# Fitting two helices to a BPSL0067 family protein

This site on a bacterial BPSL0067 family protein poses a problem of mixed chemistry. Hydrophobic side chains share the surface with hydroxyl groups, exposed backbone and charged loops, so a binder has to cover the greasy parts while compensating polar groups for the water they lose.

The target sequence: MPFVVDVSKVQLNVEGAYKNGKGNTECVVFVQQAPLVGGGSVPGTSLWKKGKYVKDAKAGEIAKGTVIATFDDNGNYPADQRHAAVYISQDDNGITVYDQWNSQKKVLQRVLRYTESTTRSVNNGNFFWVVETAATVANAMTEPEHQKMFCGPYGPSE

Our starting design, a 66-residue minibinder: SAADEIFRQILEEILEIVKRHLGNRQQAMRRNPNASADAREFAKGETEYDERMIQKLEAFIRRLQQ

Folding the sequences together gives this model.
Amino acid sequence: MPFVVDVSKVQLNVEGAYKNGKGNTECVVFVQQAPLVGGGSVPGTSLWKKGKYVKDAKAGEIAKGTVIATFDDNGNYPADQRHAAVYISQDDNGITVYDQWNSQKKVLQRVLRYTESTTRSVNNGNFFWVVETAATVANAMTEPEHQKMFCGPYGPSE
Amino acid sequence: SAADEIFRQILEEILEIVKRHLGNRQQAMRRNPNASADAREFAKGETEYDERMIQKLEAFIRRLQQ
Repeated sequence: MPFVVDVSKVQLNVEGAYKNGKGNTECVVFVQQAPLVGGGSVPGTSLWKKGKYVKDAKAGEIAKGTVIATFDDNGNYPADQRHAAVYISQDDNGITVYDQWNSQKKVLQRVLRYTESTTRSVNNGNFFWVVETAATVANAMTEPEHQKMFCGPYGPSE
Repeated sequence: SAADEIFRQILEEILEIVKRHLGNRQQAMRRNPNASADAREFAKGETEYDERMIQKLEAFIRRLQQ
């Protein structure tokens, strides 16, 4: 099940809008704090799994606001060359996203261009999949009282 | 109750998912001795978060068994 951010509620170009307890503005902090369509929150990265490959998606297959990320060869969110972003659109040149990272300090729009490479890169749209979770996790999260157990470390406050 | 036992089984499955992911991350970091300091620090933080989630899951499972 994909996670869809309500893009109308994203604080674009606002420094520090999405930061962790140490003041860091890492990419995952944004996707775990952003309000989702229908409520809830993006779970911790250990509960993420690889969904649809973004580059191969047909028009309309990925909803605007869908969380996308890099994954390693085992299908886990990696520790190295890691990135998570909010999908806006795509074309033959790349994926338009909302994202942030520590040195950017705020969410902006940019294009993750498709470039020729066999090595995963956080700036290359070829290495992005839709973020999903296991059906068991999704079913447990339908209960509001249980959602807090699975929230990412930067999600809604407990 | 029957509802409690169903939810306990769901939590056991999720607990196994988190434990497997934790183990896979630890193995990946051992296999990559040249990993950056940034990657190692991230992996440490994610491991600490996973350990907290495991503790919460185990505590909830114990309550459902009473």

Every structure and outcome here is a computational prediction, with no assay behind it. Each mutant is made from the best design so far and compared with it.

## The hydrophobic patch and its borders

We begin with I10A+Y49P, and predicted affinity is far lower. In the starting binder, Ile10 on helix 1 rests against target Thr136, while Tyr49 on helix 2 hydrogen-bonds to the backbone of target Cys151 and lies against Gly152 and Pro153. The mutant cannot be placed reliably. Proline probably disrupts helix 2, though we cannot separate that from shortening Ile10.

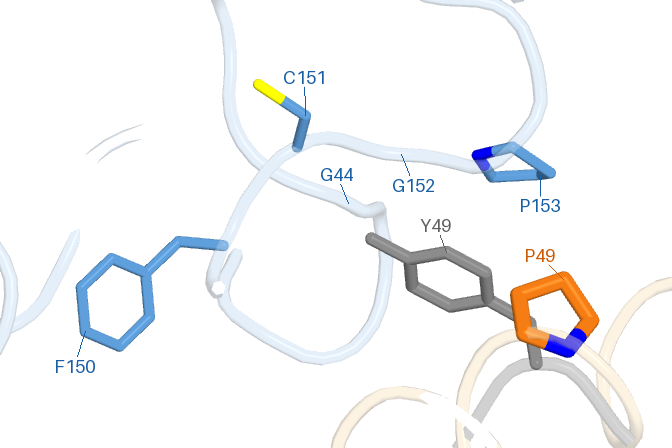
Y49P near target Cys151, Gly152 and Pro153, with the old side chain gray, the new one orange and target residues blue. Dashes in these pictures mark polar contacts in a single prediction; the text follows the consensus of the predictions, so the two can differ.

Next comes I14L, a poorer predicted binder. On helix 1, Ile14 touches target Thr136, Val137 and Phe150. Leucine keeps Phe150 but trades the others for Ala134 and Ala135, and the binder shifts, losing the salt bridge from its Asp38 to target Arg82. These side chains are isomers, so shape appears to matter.

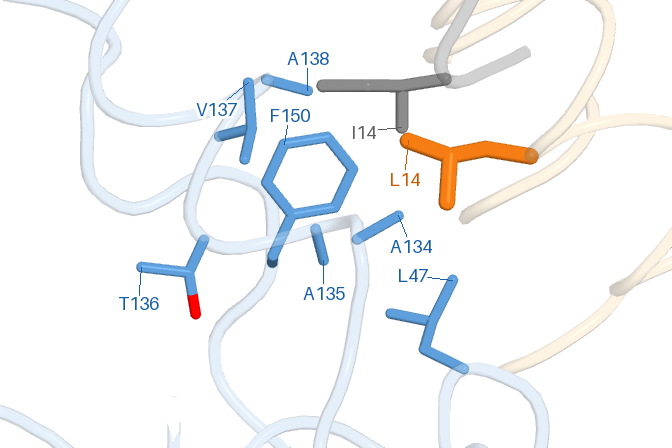
I14L among target Ala134, Ala135, Thr136, Val137 and Phe150.

The mutant I14M+D38Q is inferior by the score. Methionine reaches target Leu47, Ala134, Ala135 and Phe150, and the binder again moves. On helix 2, neutral Gln38 gives up the salt bridge and meets target Asn24 and Asn102. Either replacement could be responsible.

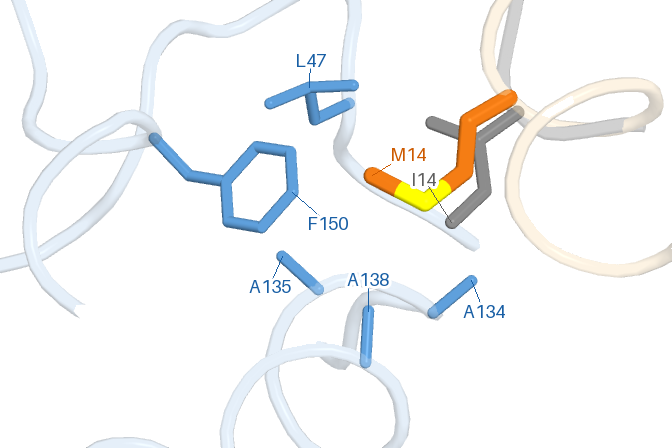
I14M near target Leu47, Ala134 and Phe150, with the old binder laid onto the new pose.

## Around target Ser46, His146 and Met149

With F7L+D50S, predicted affinity is much lower. The binder's Phe7, on helix 1, lies against target His146, and its Asp50, on helix 2, hydrogen-bonds to target Ser46. No dependable binding arrangement emerges afterward. The smaller side chains may fall short of their partners, but their effects are entangled.

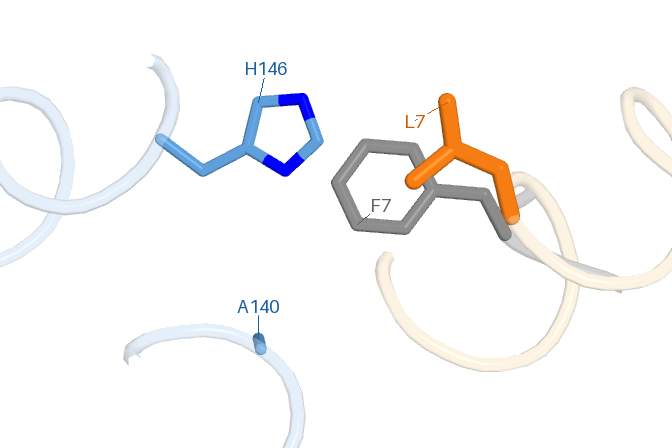
F7L beside target Ala140 and His146, with the mutant laid onto the earlier pose.

What about D50K alone? It is a far poorer predicted binder, again with no trustworthy placement. Aspartate can accept a hydrogen bond from target Ser46, whereas the longer, positive lysine cannot. Both mutants at this position are consistent with a preference for the carboxylate.

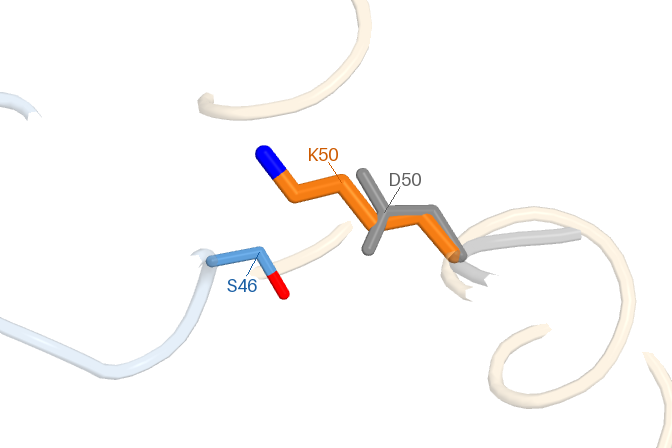
D50K beside target Ser46, with the mutant laid onto the earlier pose.

K56M, farther along helix 2, gives lower predicted affinity. Lysine only grazes target Met149, and methionine settles against it. That looks like a useful hydrophobic contact, so the contacts do not explain the result.

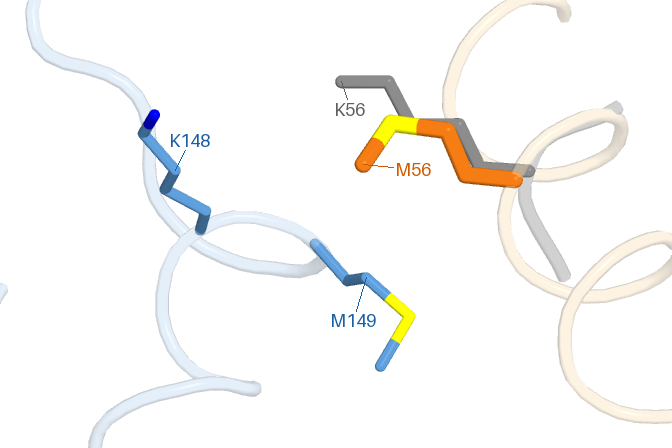
K56M next to target Lys148 and Met149.

For F60E, predicted affinity is essentially unchanged. Near the end of helix 2, phenylalanine touches target His146 and Met149, while glutamate retains only Met149. The ring seems dispensable, but the replacement is not carried forward.

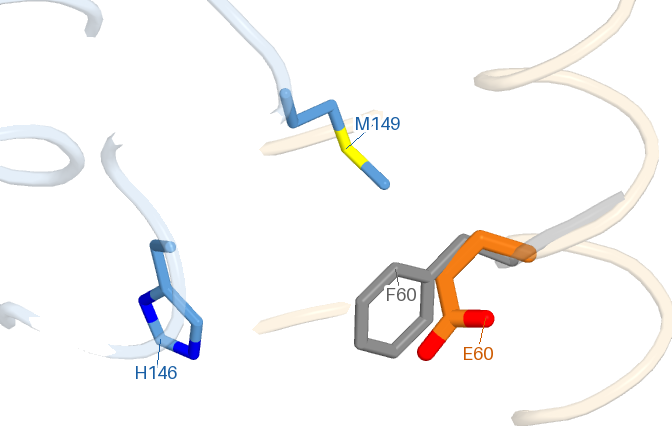
F60E alongside target His146 and Met149.

## The target loops at Cys151 and Ala79

Y49F proves inferior by the score. The ring still lies along target Gly152 and Pro153 and also touches Gly44 and Cys151, but without a hydroxyl it loses the bond to the Cys151 backbone. That bond is a likely reason, although contacts with target Thr136 and Asp80 are also lost elsewhere.

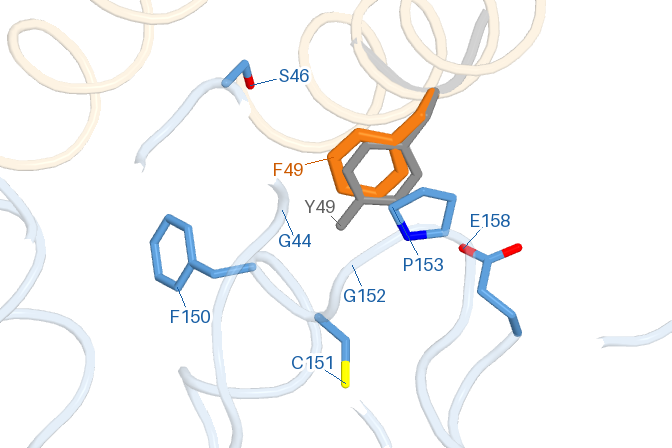
Y49F against target Gly44, Cys151, Gly152 and Pro153.

Now take H21N+Y49W: predicted affinity is higher, and this becomes the best design so far. Tryptophan preserves both the loop packing and the bond to target Cys151, presumably through its ring NH. On helix 1, His21 touches target Ser46 and Asn76, whereas Asn21 touches Ser46 and hydrogen-bonds to its backbone. We carry both replacements forward without knowing their separate contributions.

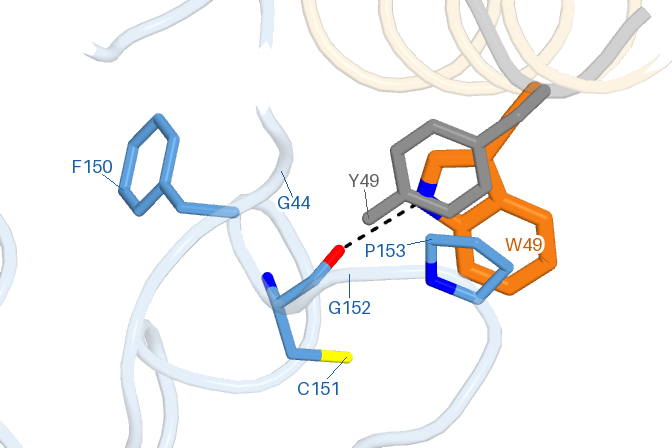
Y49W against target Cys151, Gly152 and Pro153.

Adding A39I+E46Y makes a much poorer predicted binder. Beforehand, helix 2 sets Ala39 against target Ala79 and Asp80, and its Glu46 hydrogen-bonds to target Thr45. The mutant's position is too uncertain to read contacts from. Crowding by isoleucine and loss of the carboxylate are both plausible causes.

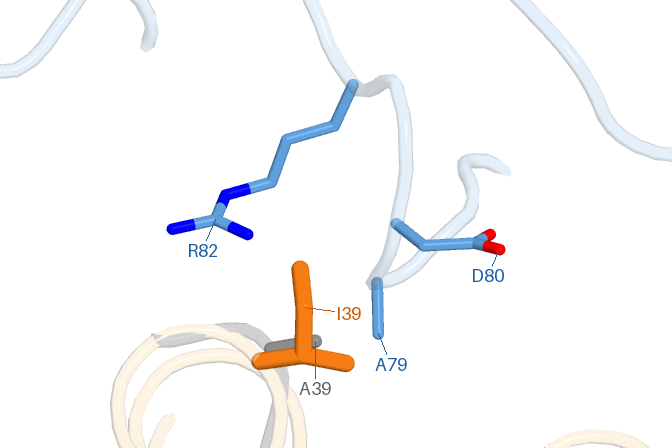
A39I near target Ala79, Asp80 and Arg82, with the mutant laid onto the earlier pose.

## The polar contacts of helix 1

E13Y lowers predicted affinity. The binder's Glu13 both touches and hydrogen-bonds to target Thr136, and tyrosine keeps only the packing. Other contacts rearrange too, but the missing bond may account for the decline.

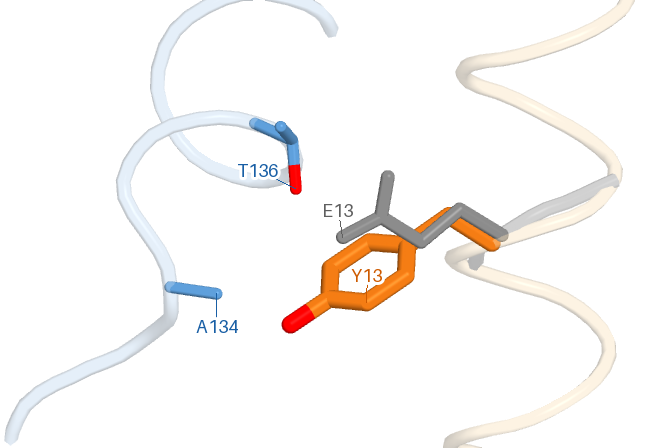
E13Y beside target Ala134 and Thr136.

The pair E16Q+N24D is superior by the score, and both replacements stay. Binder position 16 has no lasting target contact in either form. Its Asn24 merely brushes target Asn76, while Asp24 hydrogen-bonds to it. Nearby, binder Asn21 exchanges its bond to the target backbone for bonds to Ser46 and Asn76, and binder Arg25 bonds to target Ser46. This network may explain the gain, though Gln16 could contribute indirectly.

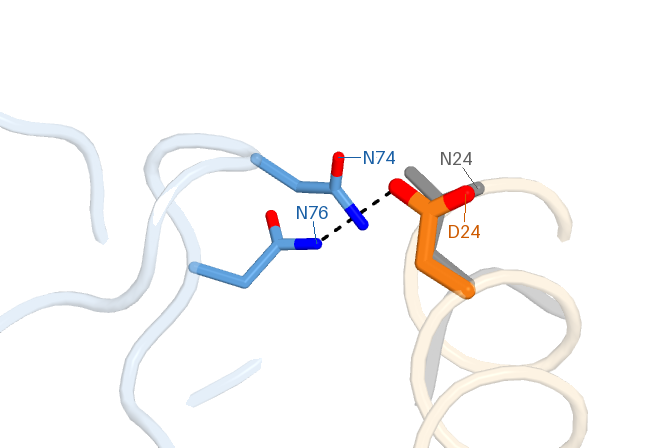
N24D near target Asn74 and Asn76.

From that design, R25K yields a poorer predicted binder. Arginine bonds to target Ser46, and lysine reaches both Thr45 and Ser46. However, binder Asn21 and Asp24 lose their bonds to target Asn76, so the local gain seems to come at the neighbors' expense.

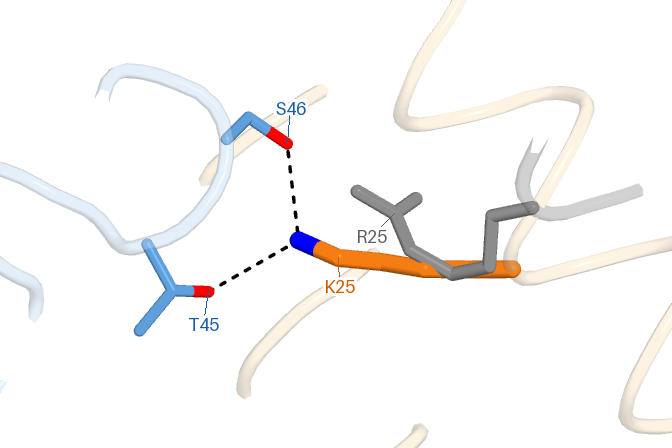
R25K next to target Thr45 and Ser46.

## The target helix bearing His146 and Met149

Predicted affinity is lower for F7M+K56M. The binder's Phe7 now touches target Ala140 and His146, and Met7 keeps only His146. Binder Met56 again turns a glancing contact with target Met149 into a fuller one. Since K56M alone is unfavorable in the starting design, we cannot pin this on the lost ring.

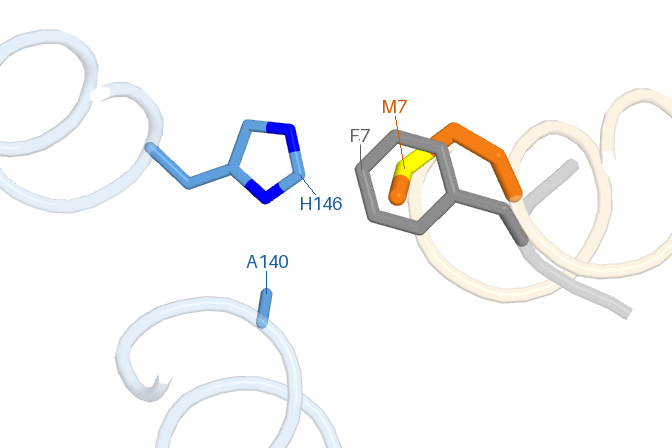
F7M beside target Ala140 and His146.

## Facing target Ser46 and the Asn76 to Arg82 loop

N21A is a better predicted binder and joins the best design so far. Asparagine hydrogen-bonds to target Ser46 and Asn76. Alanine simply rests on Ser46, and binder Val18 regains a contact with target Leu47 that it lost with E16Q+N24D. Perhaps those hydrogen bonds scarcely repay the cost of stripping water from an amide, and alanine also favors a helix.

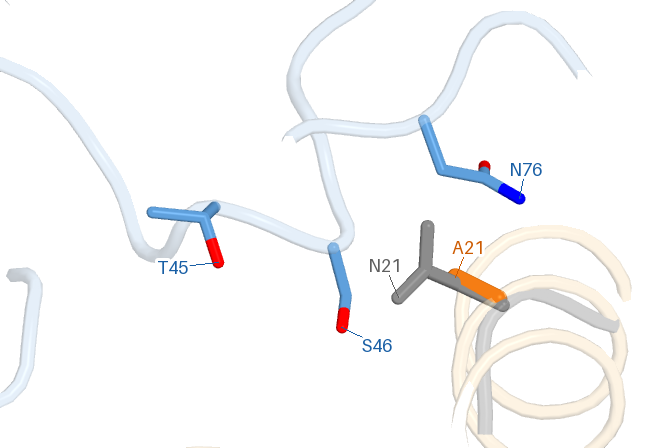
N21A among target Thr45, Ser46 and Asn76.

With A39W, the design is far inferior by the score. Alanine fits against target Ala79 and Asp80, while tryptophan instead bonds to the Ala79 backbone. Target Arg82 swaps its salt bridge from binder Asp38 to Glu46 and ends up near the binder's positive Arg25. Binder Asp24 also loses its bond to target Asn76. As may be true of isoleucine here, the side chain seems too bulky.

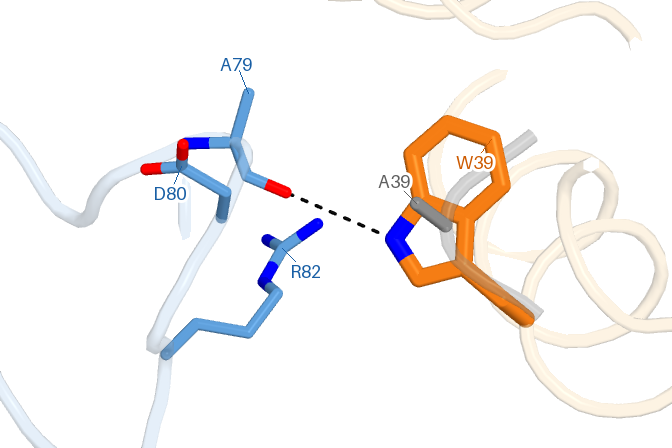
A39W near target Ala79, Asp80 and Arg82.

## The whole interface

The best design overall carries E16Q+H21A+N24D+Y49W. Its predicted affinity is far higher than that of the starting design, and its interface is modelled with confidence.

Its sequence: SAADEIFRQILEEILQIVKRALGDRQQAMRRNPNASADAREFAKGETEWDERMIQKLEAFIRRLQQ

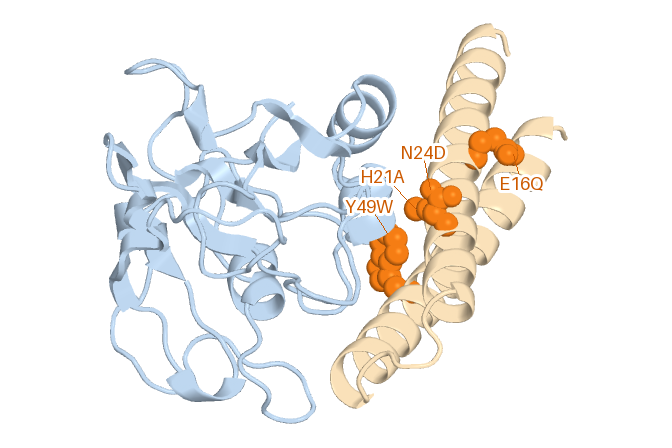
The final complex, with the target pale blue, the binder pale orange and the side chains of E16Q+H21A+N24D+Y49W as orange spheres.

So what does this target want? On binder helix 1, the predictions favor isoleucine at 14 against target Thr136, Val137 and Phe150, with a hydrogen-bonding glutamate at 13. They prefer alanine to asparagine at 21 and arginine to lysine at 25, both facing target Ser46. Aspartate at 24, which arrives as half of a pair, supplies a bond to target Asn76.

On helix 2, they favor a small residue at 39, aspartate at 50 for target Ser46, and an aromatic side chain at 49 that can donate a hydrogen bond to the backbone of target Cys151. The best design also keeps the salt bridge from its Asp38 to target Arg82, although no mutant tests that residue alone. Binder position 60 appears more tolerant.

The predictions argue against bulk at binder position 39, lysine at 50, methionine at 56, a reshaped side chain at 14 and, probably, proline within helix 2. They also caution against adding a contact at one position when it disturbs the fit of the others.